# Mutating a nanobody against bacterial MutS

The target is listed as the bacterial DNA mismatch repair protein MutS, and may be a single domain of it: MSDKRDTRDGSATHESAGDEPVQIPINGELDLHTFLPRETARVIDAYIDACLERDIRTVRIIHGKGTGALRETVHAHLRKHPCVESFRLGDETSGGWGATLARLKKV

The starting binder is a 117-residue nanobody: QLQLVESGGGLVQAGGSLRLSCTASGSYNDMGWFRQGPGKEREFVAYIYRVSGAIYYADSVKGRFTISRDNAKNTLYLQMNSLKSEDTAVYYCAADKFDGGWLTLVWGKGTRVTVSS

This is the structural model for those sequences.
């Protein structure tokens, strides 16, 4: 039985969302729509490292078209990422403008 | 089960230093640090890439924070120097595990850092 001080708001916040493990298949495709915006940088970094270990060097990151805010956040992060060689928006054969294709450096 | 325990948070004056620790209770592949300031969303701080050993920092902490790891102790460190009031946050350890074609993401519970002016 928990201390009442710890439940002062009682509302369904997302504190418990960080308690459970999240599992993602390592297949070269990362869909960011299923993650909270605050998780974006962590998820991208973890996924790239997982892909590098499996020698997957092209990652398709699905961020959506929307207002472009998530896309720009993703691009800013990829631009600074030490293991990203290059990236570009997808074309119609690679997921369109709702996705970014990142090429990873050979390690 | 992979569990993460952070420590080393506290109250410090601006310009001061703190060292955070995060100990993993199981196997993991990657670890990094995130933080959440008052009224703000959680943001990336630093990450170590296991494959290359390369280290990445958020622009706001470059030159002031240093991430490092002690694999023998299963522990990740964040050395925070030249602290500013803007660094006040709950700092979260994050760890990633890949096994059988699956990536598993785990968060720590966080440790509070308060920087007073």

The site has two main parts. The nanobody's CDR3 loop pairs backbone to backbone with the target from Val22 to Ile26, while CDR2, CDR3 and framework residues rest against a target helix carrying Arg42, Ala46, Asp49 and Glu53. Numbering runs sequentially along each chain and follows no antibody scheme. Every structure and binding outcome here is computed, and nothing has been measured. Each trial is compared with the reference, the best design so far, which at first is the starting nanobody.

1. What does Y49H do to the binder's Tyr49, which lies against target Asp45 and Asp49? Predicted binding is far weaker, and the variant cannot be placed reliably on the target. Histidine is smaller and more polar, so it may cover this stretch of helix less well.

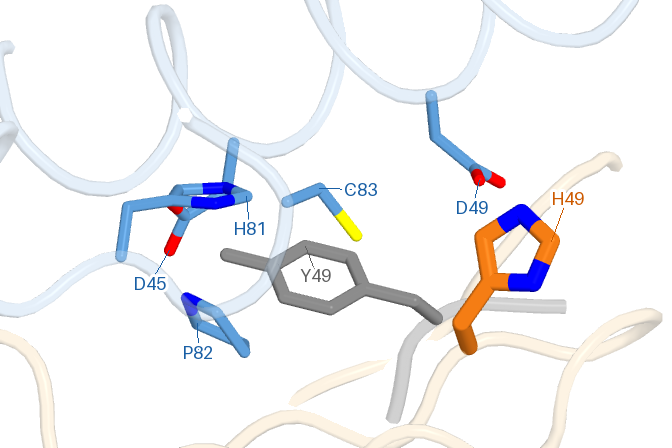
Y49H laid onto the reference pose, with the old side chain gray, the new one orange and target residues, including Asp45 and Asp49, blue. Here and below, any dashes link polar atoms that lie close in one sampled model; some don't hold up in repeat predictions, and the text doesn't count them.

2. How does D99S fare, given that the binder's Asp99 has no lasting contact with the target? It brings a large predicted gain and becomes the reference. Ser99 makes no steady contact either, so contacts do not explain the result. Removing a negative charge may ease repulsion from an acidic site.

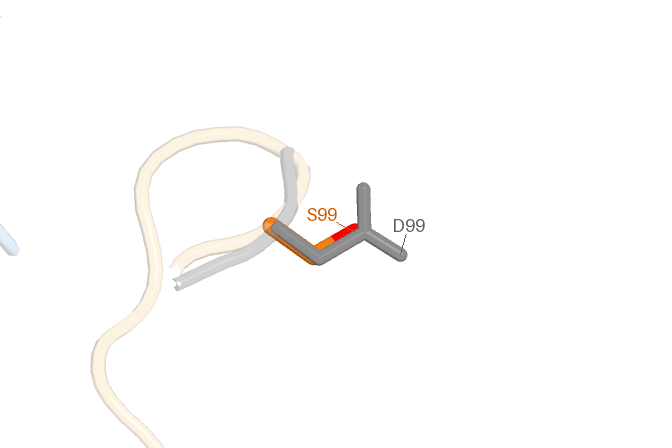
D99S, with no target residue near enough to be drawn.

3. What happens with D30K/G101I? The binder's Asp30 sits against the like-charged target Asp49, and its Gly101 forms a backbone hydrogen bond with target Ile26. The pair is predicted to bind far more weakly, and no dependable pose emerges. A branched isoleucine might strain the backbone pairing, but its effect cannot be separated from the lysine's.

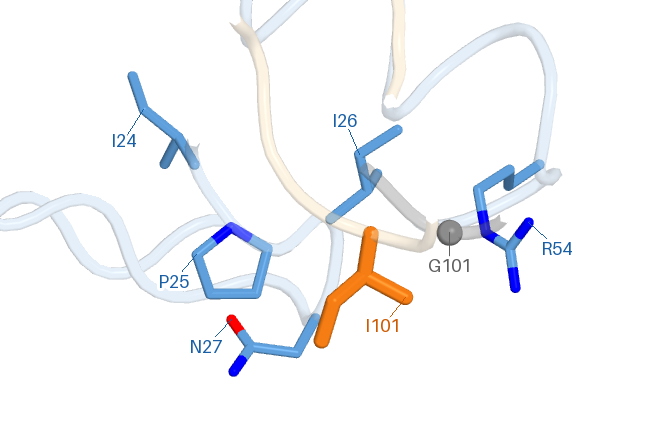
G101I laid onto the reference pose, near target Pro25, Ile26 and Arg54.

4. How does the interface respond to A94E/L103W? The binder's Ala94 just grazes target Arg42. Its Leu103 pairs with the backbone of target Ile24 and nestles among target Ile24, Ile26, Ala46 and Tyr47. The result is a large predicted loss, with no convincing placement. Tryptophan may overfill the pocket, glutamate may bury a charge, or both.

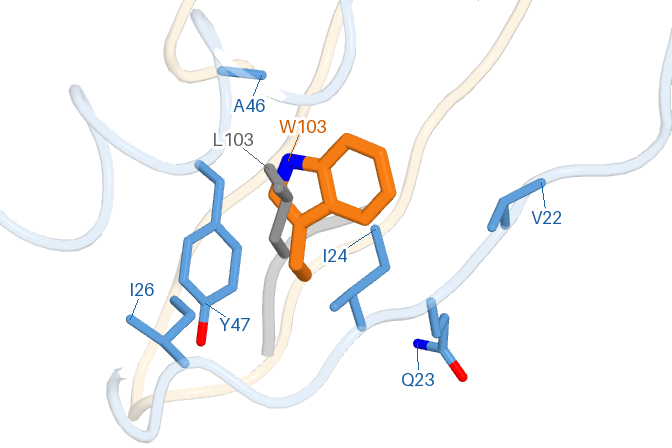
L103W laid onto the reference pose, among target Ile24, Ile26, Ala46 and Tyr47.

5. What if L103V alone shortens the leucine in that pocket? Predicted binding is about the same, and the reference stays. Val103 keeps the backbone bond to target Ile24, but its packing narrows to target Ile26. The binder's Phe98 trades target Glu53 for Ala46, perhaps compensating, and its Arg50 loses a salt bridge to Glu53.

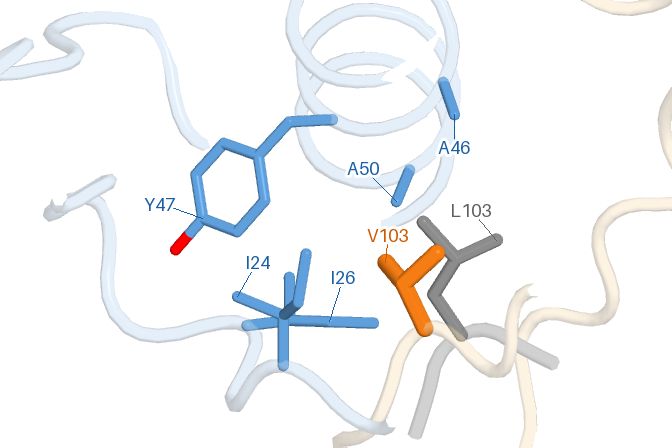
L103V beside target Ile24, Ile26, Ala46 and Tyr47.

6. And what if L103S puts serine in place of the same pocket leucine? Predicted binding is far weaker, and the complex has no trustworthy pose. Since valine is tolerated, the likely problem is that a small polar side chain leaves the target's hydrophobic patch uncovered.

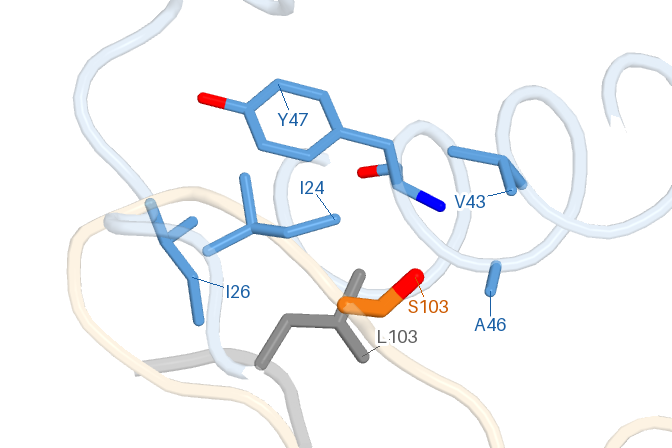
L103S laid onto the reference pose, near target Ile24, Ile26, Ala46 and Tyr47.

7. What follows from R50S, where the binder's Arg50 has a salt bridge to target Glu53 and a backbone hydrogen bond to target Asp49? The variant is predicted to bind more tightly, so R50S joins D99S in the reference. Ser50 keeps the backbone bond and gives up the salt bridge. Holding a long, flexible arginine in place may cost more than the ion pair returns.

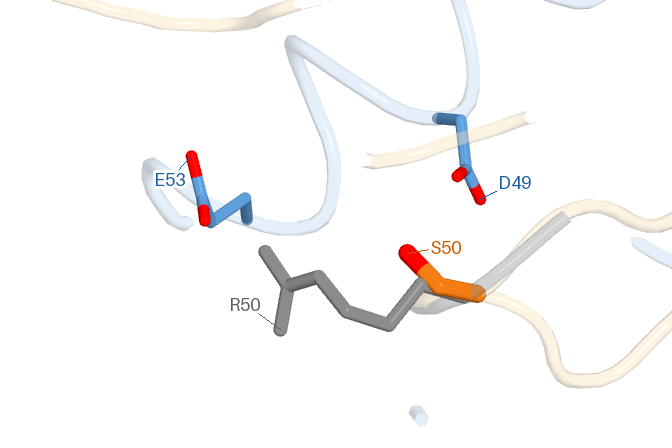
R50S next to target Asp49 and Glu53.

8. How does F98V affect a design whose Phe98 lies across target Asp49, Ala50 and Glu53? Predicted binding is weaker. Val98 touches target Ile26 and Ala50, and probably covers too little of the helix. New polar links from binder Asn29, Glu41 and Arg42 to target Glu53, Arg38 and Asp19, respectively, do not make up the difference.

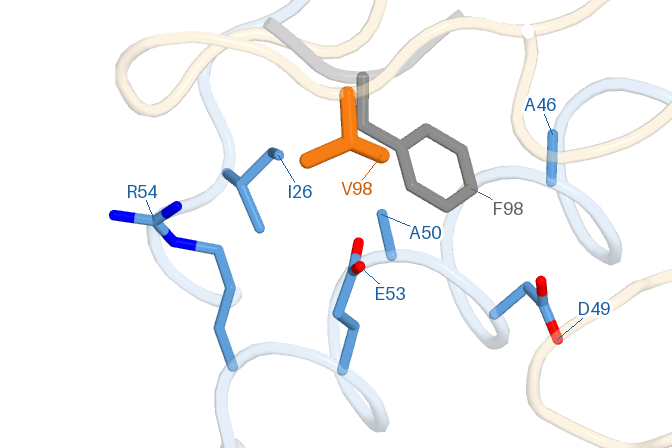
F98V with target Ile26, Asp49, Ala50 and Glu53.

9. What does D96E/L103V do? The binder's Asp96 forms a salt bridge with target Arg42 and touches target Ala46, while its Leu103 fills the hydrophobic pocket. A large predicted loss follows, leaving the pose uncertain. L103V alone is neutral on the earlier reference, so suspicion falls on glutamate, whose extra length may misplace the charge. The two mutations could also interact.

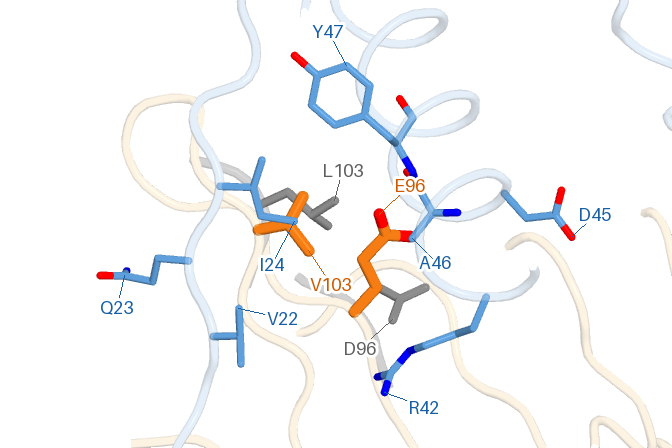
D96E/L103V laid onto the reference pose, near target Ile24, Arg42 and Ala46.

10. What about V51D, at a binder valine that contacts target Asp49, Leu52 and Glu53 and makes a backbone hydrogen bond to Asp49? This variant is predicted to bind far more weakly and finds no reliable pose. It probably suffers both from lost hydrophobic packing and from a negative charge placed between acidic residues.

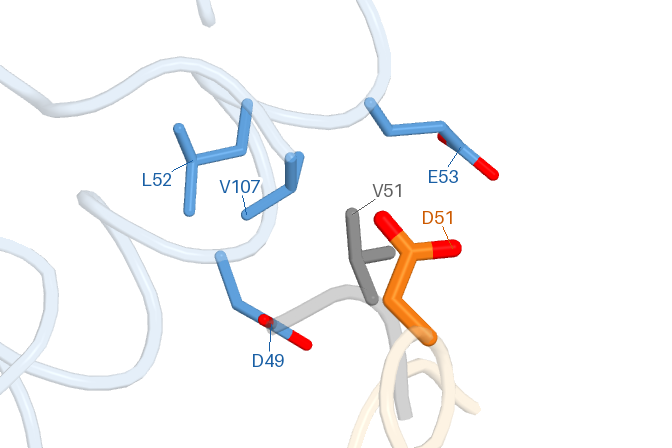
V51D laid onto the reference pose, beside target Asp49, Leu52 and Glu53.

11. Where does Y49F/V106E land? The binder's Tyr49 rests on target Asp45 and Asp49, and its Val106 touches target Pro21 and bonds through its backbone to target Arg42. Predicted binding is essentially unchanged, and neither mutation is kept. Both new residues retain these contacts, and Phe49 adds target Ala46. Taken with Y49H, this suggests that the six-membered ring matters more than the hydroxyl.

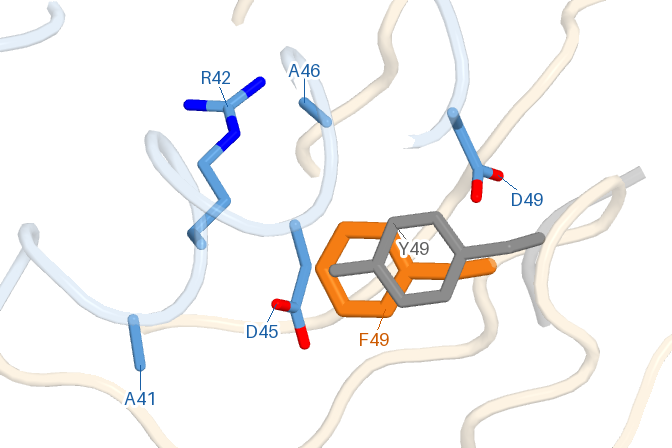
Y49F against target Asp45, Ala46 and Asp49.

12. What comes of A54G/G101R, when the binder's Ala54 has no steady target contact and its Gly101 pairs with the backbone of target Ile26? Predicted binding is stronger, and both mutations enter the reference. Arg101 preserves the pairing, and binder Gly100 gains a backbone hydrogen bond to target Arg54. A shifted loop or the added positive charge may help, though neither mutation can be credited alone.

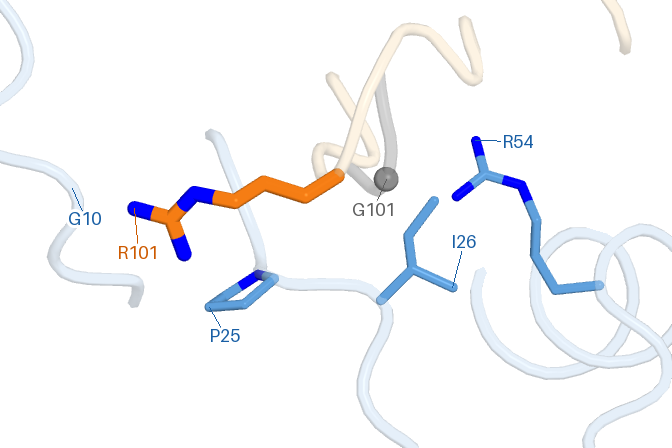
G101R near target Pro25, Ile26 and Arg54.

13. How does S50F/T104S compare? The binder's Ser50 bonds through its backbone to target Asp49, and its Thr104 both hydrogen bonds to and leans on target Gln23. The predicted loss is large. Phe50 only brushes Asp49, and Ser104 skims target Pro21, Val22 and Gln23. Both parts of the interface seem to loosen, and either mutation could be responsible.

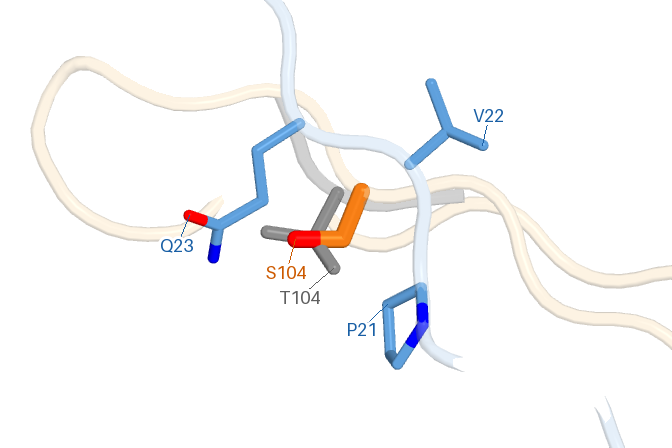
T104S alongside target Pro21, Val22 and Gln23.

14. What is the effect of L105M, at a binder leucine that pairs with the backbone of target Val22 and lies against target Arg42 and Val43? Predicted binding holds about level, so the reference keeps leucine. Met105 preserves those contacts and also reaches target Ala46. Either hydrophobic side chain appears to fit.

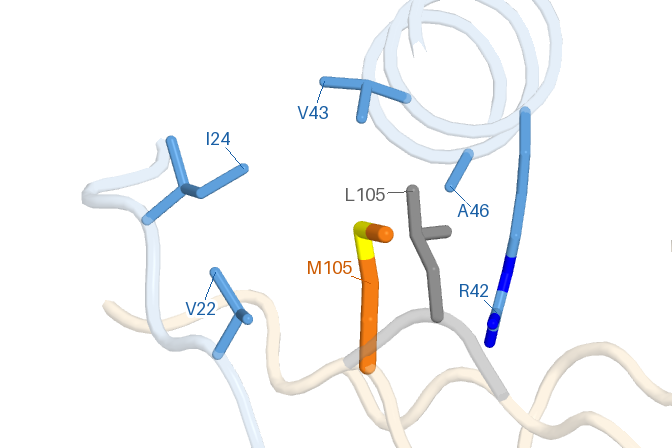
L105M with target Val22, Arg42, Val43 and Ala46.

15. What happens when D96V replaces the binder aspartate that pairs with target Arg42 and touches target Ala46? Predicted binding is far weaker. Val96 still meets Ala46, but the salt bridge disappears, as does a hydrogen bond from binder Tyr47 to target Arg42. Binder Val106 picks up target Pro21, which seems a poor trade for the polar network around that arginine.

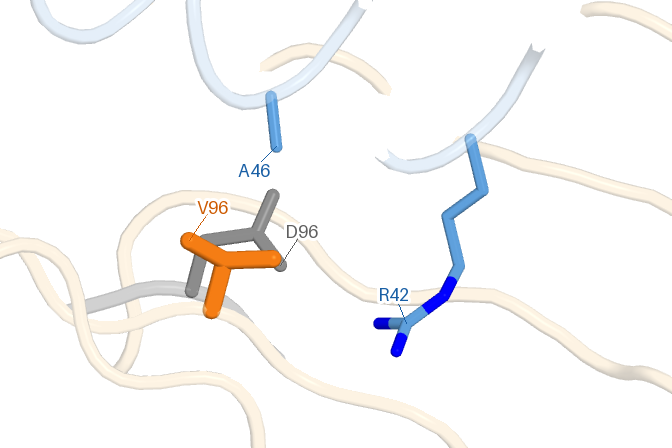
D96V beside target Arg42 and Ala46.

16. How does T104N play out at the binder threonine that hydrogen bonds to and rests against target Gln23? It gives a large predicted loss, with no well-defined pose. Threonine's branched side chain favors an extended backbone, so asparagine may weaken the strand pairing. Serine in trial 13 also lacks that branch.

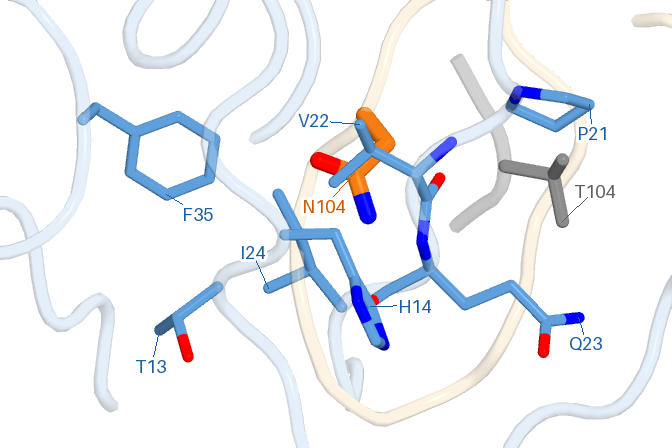
T104N laid onto the reference pose, near target Val22, Gln23 and Ile24.

17. What does S52F do to the binder's Ser52, which hydrogen bonds to target Asp49 through both backbone and side chain? Predicted binding is much the same, and the reference stands. Phe52 keeps the backbone bond and lies against target Asp49, Leu52, His81 and Cys83, while binder Ser50 gains a hydrogen bond to Asp49. These additions may simply offset the lost hydroxyl.

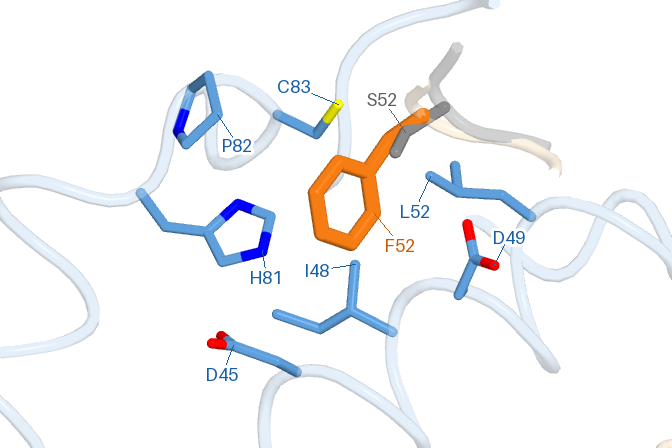
S52F among target Asp49, Leu52, His81 and Cys83.

18. What results from Y49L/L103M, which changes the binder tyrosine on target Asp45 and Asp49 and the binder leucine among target Ile24, Ile26, Ala46 and Tyr47? The pair is predicted to bind far more weakly. Both new residues keep the same partners, and binder Tyr47 and Trp107 gain packing against target Arg42 and Glu39, respectively. However, binder Asp96 loses its salt bridge to target Arg42, and binder Glu41 leaves target Arg38. The damage may therefore be indirect, and it cannot be assigned to either mutation.

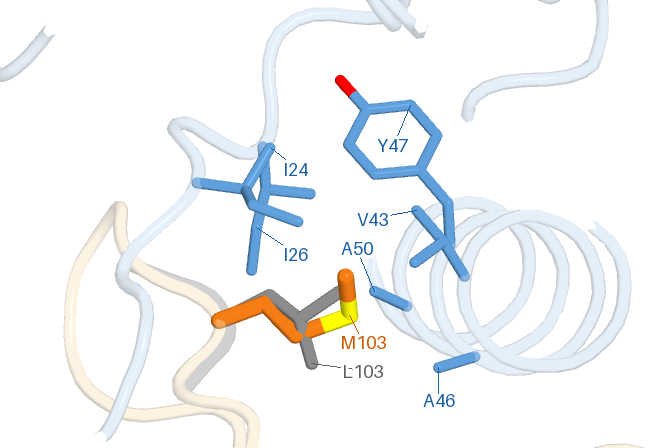
L103M among target Ile24, Ile26, Ala46 and Tyr47.

The best design overall is the reference from trial 12, carrying R50S/A54G/D99S/G101R. It is predicted to bind far more tightly than the start, and its interface is modelled with confidence.

Its sequence is: QLQLVESGGGLVQAGGSLRLSCTASGSYNDMGWFRQGPGKEREFVAYIYSVSGGIYYADSVKGRFTISRDNAKNTLYLQMNSLKSEDTAVYYCAADKFSGRWLTLVWGKGTRVTVSS

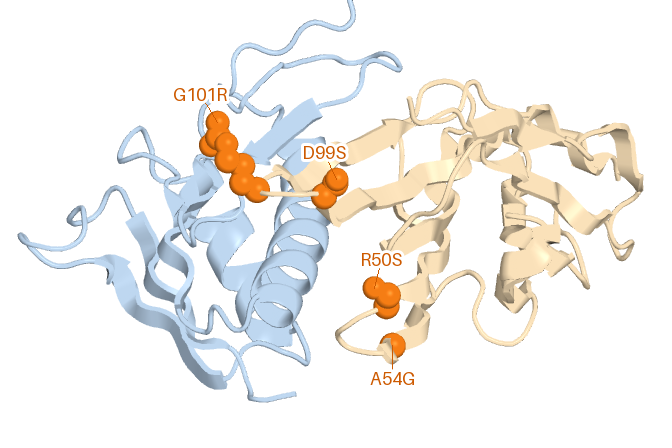
The final complex, with the target pale blue, the binder pale orange and the side chains that differ from the start as orange spheres.

Against this target, the predictions favor a CDR3 whose positions 101, 103 and 105 pair with the backbone of target Ile26, Ile24 and Val22. Along that stretch of the binder they favor leucine or valine at 103, threonine at 104, and leucine or methionine at 105. On the helix, they favor binder Asp96 facing target Arg42, tyrosine or phenylalanine at 49, phenylalanine at 98 and valine at 51. Serine is preferred to the original charged residues at 50 and 99, and Gly54 and Arg101 are favored as a pair.

The predictions argue against a small polar residue at binder position 103, a negative charge at 51, smaller replacements for the aromatic rings on the helix, and anything that disturbs the salt bridge to target Arg42. Extra packing, as at binder positions 52 and 105, does not by itself bring a predicted gain.